# Tracing changes to a nanobody against a DUF2019 protein

The target is a DUF2019 domain-containing protein from an unclassified Aureimonas.

Target sequence: MITSTELKTASLNVLISEFTESAVRQAELQDDAEFENEDDIEAISREIYWGWEIRDEILARGADGTAALLGLFAYPSMQVKLSAAKAVLHAEPNRAREMIEAIAYASHPPQSGDAGMCLSFIDKQYPWQKE

Starting nanobody, numbered sequentially along the chain: QVQLVETGGGLVQPGGSLRLSCTASGFIDSMLLLTWYRQAPGKQRELVAVIRGSGGNPNYTDSVRGRFTISRDNTKNMVYLQMNSLKPEDTAVYYCNVAPLPSWGQGTQVTVSS

The predicted pose of the binder on its target:
């Protein structure tokens, strides 16, 4: 795992690997968490925040970063797909929404519940155009 | 940036009730854990109640189970803590947190006194 300082100089391939691993760890921590345990809540929160730091750096790489995140839509992990779709929502709103919607209907908790909630927020503030 | 503001605290007699509110000013994604903590003077902050925004059953620390109810209104980006049968030992500053938000607000004071 690389440091926050190393993000700025890491290659895009390394950033995508770290983003993917962070999403996998988020799902694992959520599966194991006891919500009354502050240490478990804090660990999940730190991992999510780390994923956001990596996401921000990937997006700072411009179109190459966006394309790399879109490539994660094929990754065989529901959490990786969801995290990537959220990350590209502003850059690729239609493709992101399609993936989030697919996850919402997949009956795969907790990711399907998280995706459904994300759709509800998006629909209230940024109505989608049909293709 | 998401900002959190706690309201609804006050002075109440033992056995009374209060309803705390926590307002979020932005999009809450990832984890969507909605948590109430409290901190009494000279003590460490402790978890009171937690609920997933995506659904599922809330959880509570033992000292409040059956008396407090956490809930969420997704349409208003609000989290509530209904506190019934209040006891002097519930006196504290109450904070909400939405994981993974990194900061704590100023909190809202709850004082249970005769």
């Amino acid at each position: 795992m690389i440091t926050s300082t190393e993000l700025k100089t890491a290659s895009l391939n390394v950033l995508i690997s770290e983003f993917t691993e962070s999403a996998v760890r988020q799902a694992e921590l959520q599966d194991d968490a006891e919500f009354e345990n502050e240490d478990d809540i804090e660990a999940i929160s730190r991992e999510i925040y780390w994923g956001w730091e990596i996401r921000d750096e990937i997006l700072a790489r411009g179109a190459d970063g966006t394309a790399a995140l879109l490539g994660l839509f094929a990754y065989p992990s529901m959490q990786v797909k969801l995290s990537a779709a959220k990350a590209v929502l502003h850059a690729e709103p239609n493709r992101a929404r399609e993936m989030i919607e697919a996850i919402a209907y997949a009956s795969h908790p907790p990711q399907s519940g998280d995706a459904g909630m994300c759709l509800s927020f998006i629909d209230k503030q940024y109505p989608w155009q049909k293709e | 940036q998401v900002q959190l503001v706690e309201t609804g605290g006050g002075l109440v007699q033992p056995g009374g009730s209060l309803r705390l509110s926590c307002t979020a000013s932005g999009f809450i994604d990832s984890m969507l854990l909605l948590t109430w903590y409290r901190q009494a003077p000279g003590k460490q902050r402790e978890l009171v109640a937690v609920i997933r925004g995506s659904g599922g059953n809330p959880n509570y620390t033992d000292s409040v189970r059956g008396r407090f109810t956490i809930s969420r209104d997704n349409t208003k980006n609000m989290v509530y803590l209904q506190m019934n049968s209040l006891k002097p030992e519930d006196t504290a500053v109450y904070y909400c947190n939405v994981a993974p938000l990194p900061s704590w607000g100023q909190g809202t004071q709850v004082t249970v006194s005769s």

Every structure and binding outcome here comes from computation, and none has been measured.

## Round 1: tyrosine in place of Asp29

The starting binder, our first reference, has no reliably modelled position on the target, so the contacts of its CDR1 residue Asp29 are unknown. With tyrosine there, predicted affinity worsens. The variant cannot be placed reliably either, which leaves the loss unexplained. Aspartate stays.

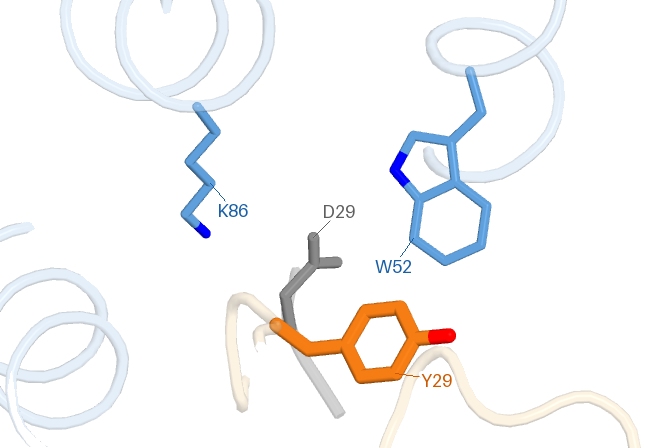
Tyrosine (orange) in place of binder Asp29 (gray), with target Trp52 and Lys86 in blue. Here and below, any dashes link polar atoms that lie close in one sampled model; the text counts only contacts that most of the models share.

## Round 2: threonine in place of Gly53

Threonine replaces the binder's Gly53, a CDR2 residue with no known partners. The change is predicted to be neutral for binding. The docking remains too uncertain to show what the added side chain does, and the reference stands.

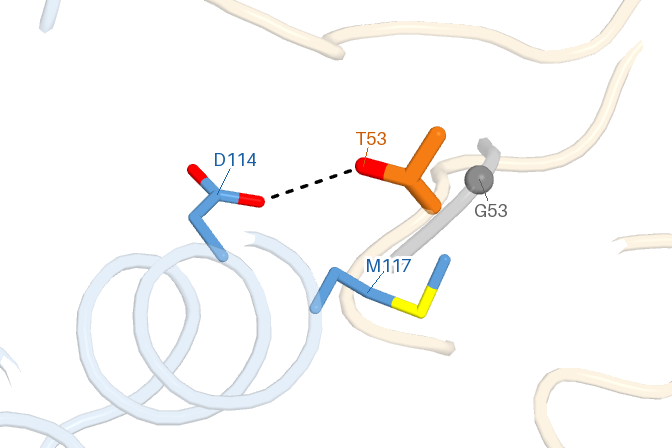
Threonine in place of binder Gly53, with target Asp114 and Met117.

## Round 3: isoleucine in place of Met31

The contacts of the binder's Met31, in CDR1, are likewise unknown. With isoleucine installed, the design is expected to bind about equally well. Trading a flexible hydrophobic side chain for a branched one leaves the placement unresolved, and methionine is retained.

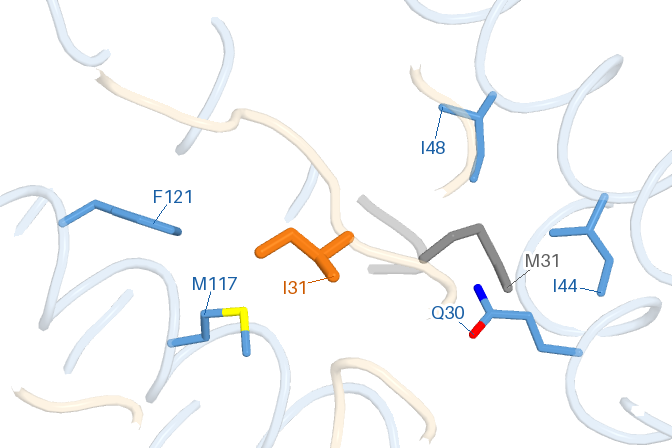
Isoleucine in place of binder Met31, with target Ile44, Ile48 and Met117.

## Round 4: arginine in place of Pro102

Arginine replaces the binder's Pro102, in CDR3, whose contacts cannot be assigned. Predicted affinity improves greatly. The complex now has a credible geometry, with Arg102 lying against target Tyr49. Arginine's long side chain may suit that aromatic ring, and removing proline may also free the loop to fit the target helix. This design becomes the reference.

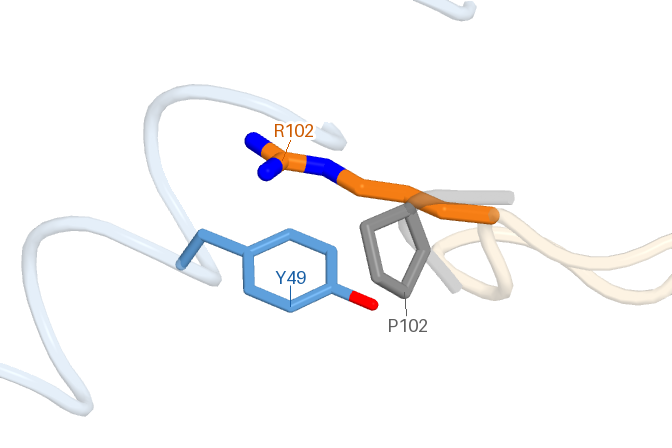
Arginine in place of binder Pro102, with target Tyr49.

## Round 5: threonine in place of Ile28, serine in place of Gly53

Binder Ile28, which grazes target Trp128, becomes threonine, and binder Gly53, which just reaches target Met117, becomes serine. Together, the changes are predicted to benefit binding.

Thr28 brushes target Phe121, while Ser53 rests against Met117, which binder Met31 releases. Binder Asp29 leaves target Trp52 and Arg55 for Phe121. Serine's added contact or the rearranged CDR1 could explain the gain. Both changes enter the reference.

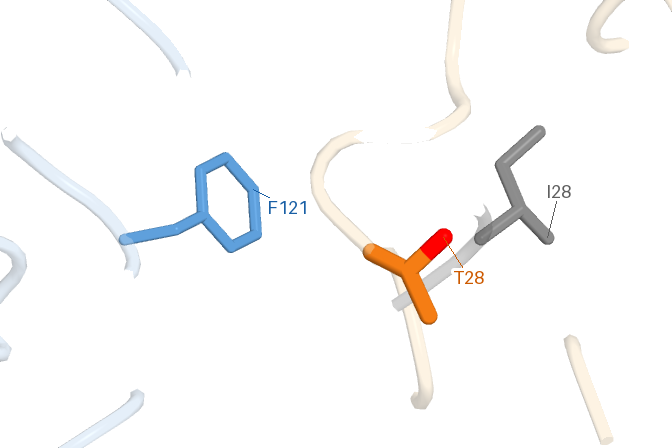
Threonine in place of binder Ile28, with target Phe121.

## Round 6: proline in place of Leu33

The binder's Leu33, in CDR1, sits against target Phe35 and Ile41. With proline installed, the design is expected to be a far inferior binder. It no longer docks convincingly. Proline probably both removes hydrophobic contact and distorts the backbone, since its ring restricts rotation and leaves no amide hydrogen. The reference keeps leucine.

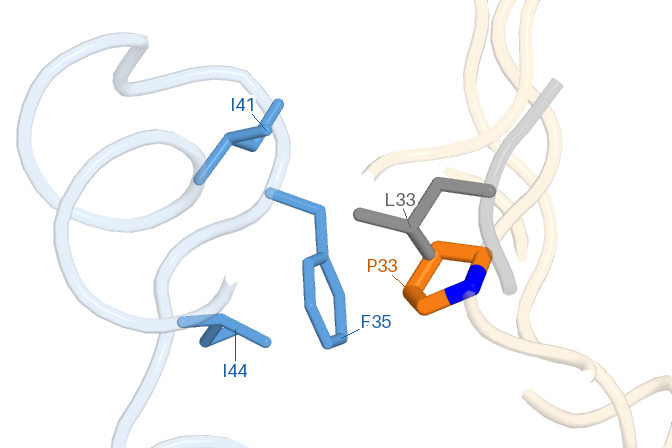
Proline in place of binder Leu33, with target Phe35, Ile41 and Ile44.

## Round 7: isoleucine in place of Leu32

Binder Leu32, a CDR1 residue touching target Ile44, becomes isoleucine. Predicted affinity falls, and the change is dropped.

Ile32 meets target Ile48 instead. Binder Arg52 loses its salt bridge to target Asp114 and engages target Gln30, while binder Asp29 trades target Phe121 for Arg55. Branching closer to the backbone seems to disturb the surrounding contacts, even though the side chain is no larger.

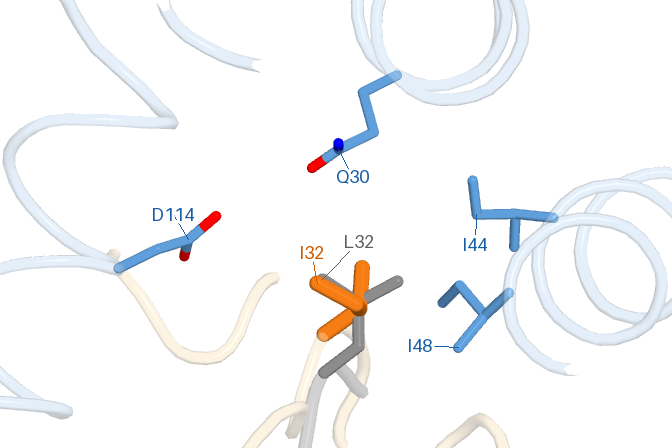
Isoleucine in place of binder Leu32, with target Gln30, Ile44, Ile48 and Asp114.

## Round 8: aspartate in place of Ser30, phenylalanine in place of Leu33, valine in place of Ala99

Binder Ser30 contacts target Trp52, binder Leu33 contacts target Phe35 and Ile41, and Ala99 in CDR3 only skims target Ile41 and Ser45. Changing them to aspartate, phenylalanine and valine, respectively, is predicted to help binding.

Asp30 keeps Trp52 and adds a salt bridge to target Lys86. Phe33 lies against Phe35, now joined by binder Leu47 and Asn59. Val99 settles against target Ile41 and Ile44, and binder Leu32 moves to target Gln30. Charge pairing and fuller hydrophobic packing plausibly contribute, though their shares cannot be separated. All three changes carry forward.

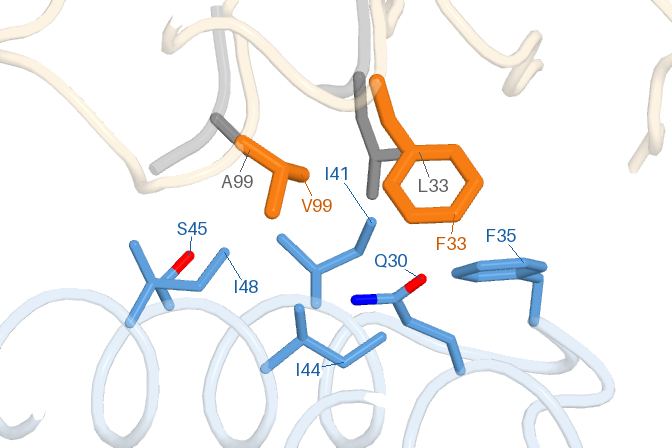
Phenylalanine in place of binder Leu33 and valine in place of Ala99, with target Phe35, Ile41 and Ile44.

## Round 9: phenylalanine in place of Leu32, isoleucine in place of Arg102

In the reference, binder Leu32 touches target Gln30, and binder Arg102 now hydrogen-bonds to target Tyr49. With phenylalanine and isoleucine in their respective places, the design is expected to bind far more weakly.

Phe32 turns to target Ile48 and Trp52, Ile102 finds no lasting partner, and binder Ser54 loses its hydrogen bond to target Asp114. Extra bulk at 32, the lost polar group at 102, or both may be responsible. Neither change is kept.

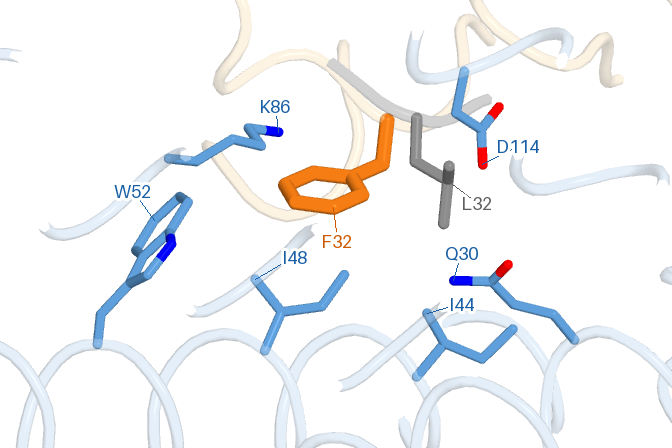
Phenylalanine in place of binder Leu32, with target Gln30, Ile48 and Trp52.

## Round 10: proline in place of Asp29, methionine in place of Val99

Binder Asp29 lies against target Cys118 and Phe121, its backbone hydrogen-bonded to Lys86, while binder Val99 covers target Ile41 and Ile44. With proline at 29 and methionine at 99, predicted affinity drops sharply.

Pro29 preserves the old contacts, but Met99 loses Ile44, and binder framework residue Leu47 slips from target Phe35 and Asn37 to Glu36. Methionine may be too long here, although proline could also strain CDR1. The reference is unchanged.

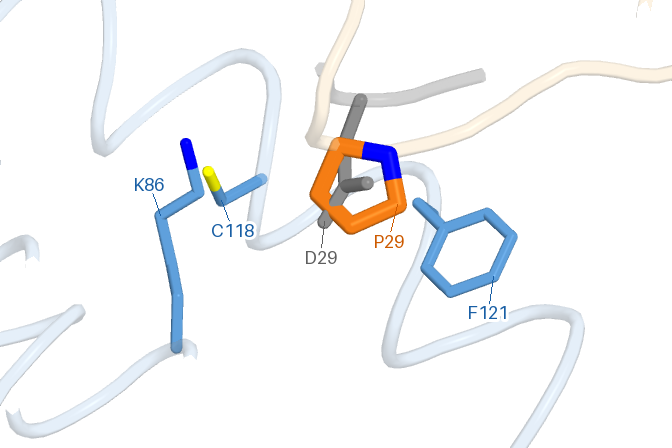
Proline in place of binder Asp29, with target Lys86, Cys118 and Phe121.

## Round 11: arginine in place of Phe27, proline in place of Phe33

Arginine replaces CDR1's Phe27, which hardly reaches target Phe121, and proline replaces binder Phe33, which rests on target Phe35. The pair is predicted to be highly detrimental to binding and is discarded. No dependable placement survives. This echoes round 6 and makes proline the likelier cause, though arginine is not tested alone.

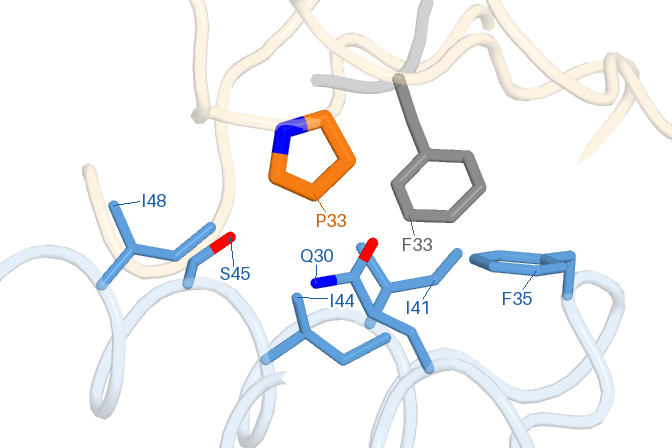
Proline in place of binder Phe33, with target Phe35, Ile41 and Ile44.

## Round 12: tyrosine in place of Asp29

Binder Asp29 has its backbone bond to target Lys86 and its contacts with Cys118 and Phe121. With tyrosine installed in this reference, the design is expected to be a roughly equivalent binder.

Tyr29 spreads over target Lys86, Leu89, Cys118 and Phe121 but loses the hydrogen bond, so gain and loss may cancel. Aspartate stays. The same change is unfavorable in round 1, a reminder that an effect depends on the surrounding sequence.

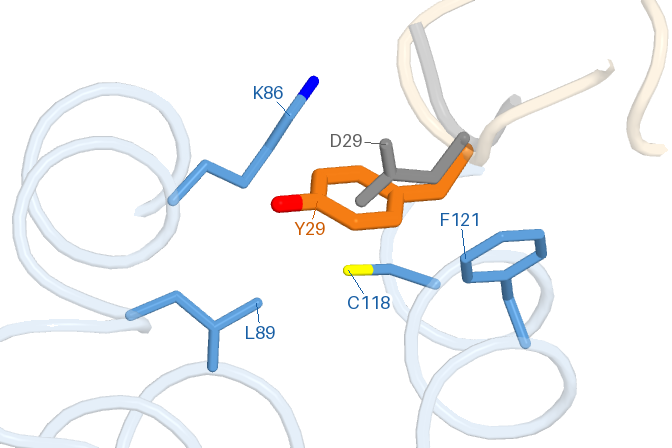
Tyrosine in place of binder Asp29, with target Lys86, Leu89, Cys118 and Phe121.

## Round 13: serine in place of Asp30, isoleucine in place of Leu32

Binder Asp30, which touches target Trp52 and pairs with Lys86, returns to serine, and binder Leu32, against target Gln30, becomes isoleucine. Modelled affinity worsens.

The Trp52 and Gln30 contacts persist, but the salt bridge is gone. That loss is a plausible cost, yet isoleucine at 32 is unfavorable alone in round 7, so serine cannot take all the blame. The reference holds.

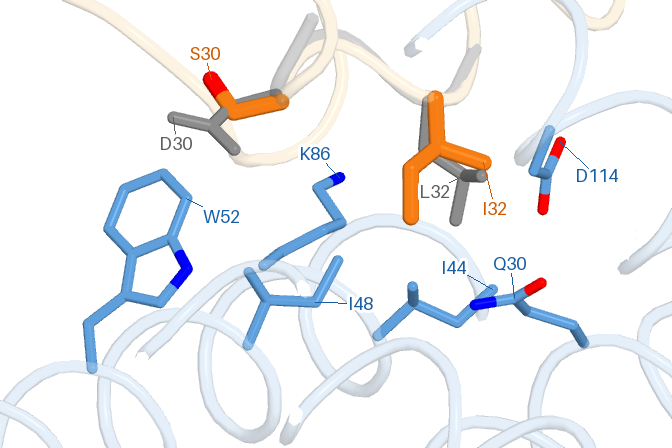
Serine in place of binder Asp30 and isoleucine in place of Leu32, with target Gln30, Trp52 and Lys86.

## Round 14: lysine in place of Arg52, methionine in place of Leu101

Arg52, in CDR2, hydrogen-bonds to target Gln30, leans on Pro110 and forms a salt bridge with Asp114. Leu101, in CDR3, contacts target Ile41, Glu42 and Ser45, with backbone bonds to Ser45 and Tyr49. Lysine at 52 with methionine at 101 is predicted to harm binding greatly.

Lys52 only grazes arginine's partners, while Met101 keeps the backbone bonds but packs against Ile41 alone. Charge is probably no substitute for arginine's reach and broad hydrogen-bonding group, though poorer packing at 101 may matter too. Both changes are set aside.

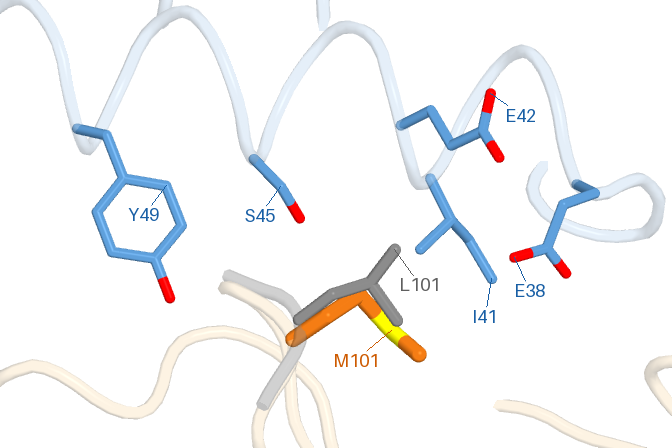
Methionine in place of binder Leu101, with target Ile41, Glu42, Ser45 and Tyr49.

## Round 15: tyrosine in place of Thr28, tryptophan in place of Asp29

Binder Thr28 brushes target Phe121, and binder Asp29 engages target Lys86, Cys118 and Phe121. With tyrosine at 28 and tryptophan at 29, the design is expected to be an inferior binder.

Tyr28 remains peripheral, and Trp29 keeps aspartate's neighbors without the backbone bond to Lys86. The large rings apparently add too little to offset their cost, and neither is adopted.

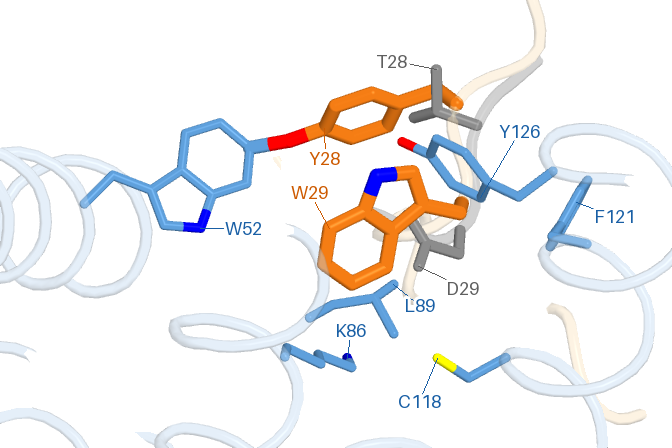
Tyrosine in place of binder Thr28 and tryptophan in place of Asp29, with target Lys86, Cys118 and Phe121.

## Round 16: leucine in place of Phe27 and of Arg102

Leucine replaces both binder Phe27, in glancing contact with target Phe121, and binder Arg102, hydrogen-bonded to target Tyr49. Computed affinity declines.

Leu27 reaches target Trp128. Leu102 touches Tyr49, but its side chain cannot hydrogen-bond, and binder Leu101 loses target Ile41 and Glu42. A looser CDR3 is a reasonable explanation, though the change at 27 may contribute. The reference stays.

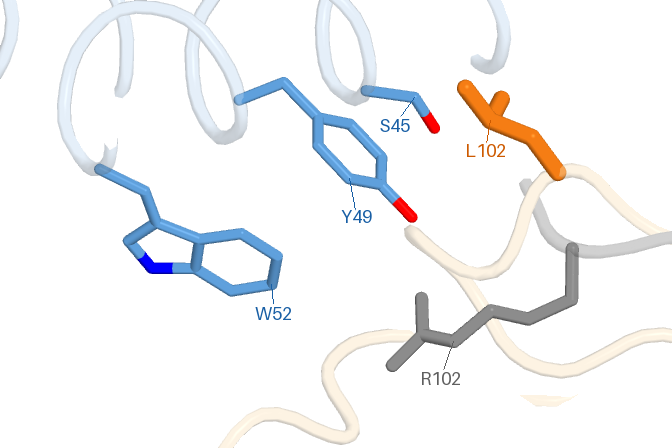
Leucine in place of binder Arg102, with target Ser45, Tyr49 and Trp52.

## Round 17: methionine in place of Pro100

Pro100, in CDR3, nestles among target Ser45, Ile48, Tyr49 and Trp52. Applied to this binder, methionine at 100 is predicted to be strongly detrimental to binding.

The binder shifts on the target, and Met100 meets target Glu42, Ser45 and Tyr49, abandoning Ile48 and Trp52. Proline's compact ring probably both fits this surface and holds the loop in shape. Proline is kept.

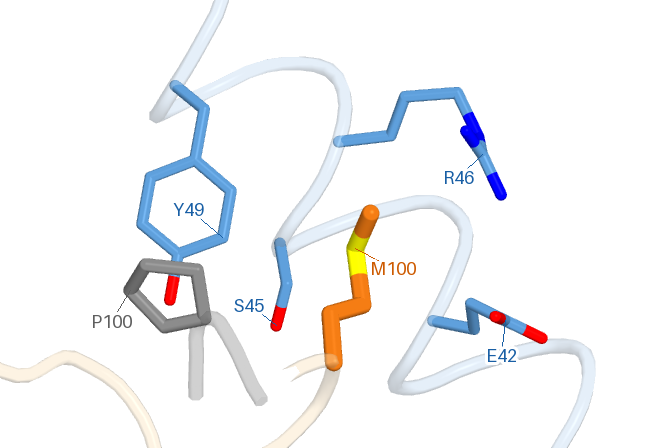
Methionine in place of binder Pro100, with the old binder overlaid on the new pose and target Glu42, Ser45, Arg46 and Tyr49 drawn.

## Round 18: isoleucine in place of Asp29 and of Phe33, glutamine in place of Ser54

Binder Asp29 engages target Lys86, Cys118 and Phe121, and binder Phe33 meets target Phe35. Ser54, in CDR2, touches target Gly113 and hydrogen-bonds to Asp114. With both isoleucines and the glutamine installed, the design is expected to bind less well.

Ile29 loses the backbone bond to Lys86, Ile33 adds target Ile41, and Gln54 adds a hydrogen bond to the backbone of target Pro110. Binder Leu47 leaves target Phe35 and Asn37, and binder Val99 leaves Ile41. The losses may outweigh the additions, but no single change can be blamed, and none is kept.

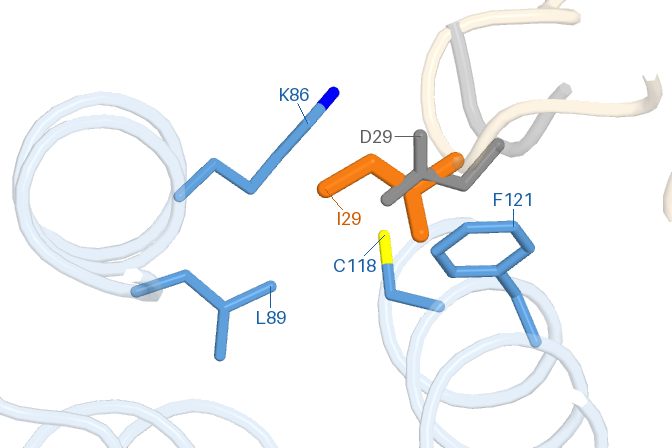
Isoleucine in place of binder Asp29, with target Lys86, Cys118 and Phe121.

## The best design

The reference from round 8 is the best overall and is predicted to bind far better than the start, with a confidently modelled interface. Its new residues are Thr28, Asp30, Phe33, Ser53, Val99 and Arg102.

Final sequence: QVQLVETGGGLVQPGGSLRLSCTASGFTDDMLFLTWYRQAPGKQRELVAVIRSSGGNPNYTDSVRGRFTISRDNTKNMVYLQMNSLKPEDTAVYYCNVVPLRSWGQGTQVTVSS

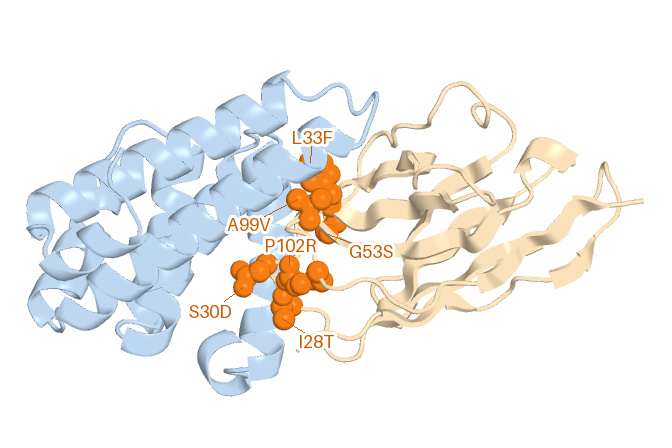
The whole final complex, with the target pale blue, the binder pale orange and side chains that differ from the start as orange spheres.

## What this target wants from a binder

The predictions favor a CDR3 fitted closely to the target's helical surface from Ile41 to Trp52. The clearest evidence supports compact proline at binder position 100 and arginine at 102, beside target Tyr49. Branched hydrophobic residues, Val99 and Leu101, complete the binder's patch, though they are only tested alongside other changes.

Around target Phe35, the models favor a hydrophobic side chain such as phenylalanine or leucine at binder position 33, supported by binder Leu47, Val50 and Asn59. Leucine is preferred at 32, next to target Gln30. The favored polar arrangement, inferred from combined changes, pairs binder Asp30 with target Lys86, and binder Arg52 and Ser54 with target Asp114. Binder position 29 covers target Cys118 and Phe121 and, in the best design, accepts aspartate or tyrosine.

The predictions argue against proline at binder position 33, isoleucine at 32 and methionine at 100, and less directly against hydrophobic replacements for Arg102 or lysine at 52. They give no reason to add bulk where it costs an existing hydrogen bond or displaces well-seated neighbors.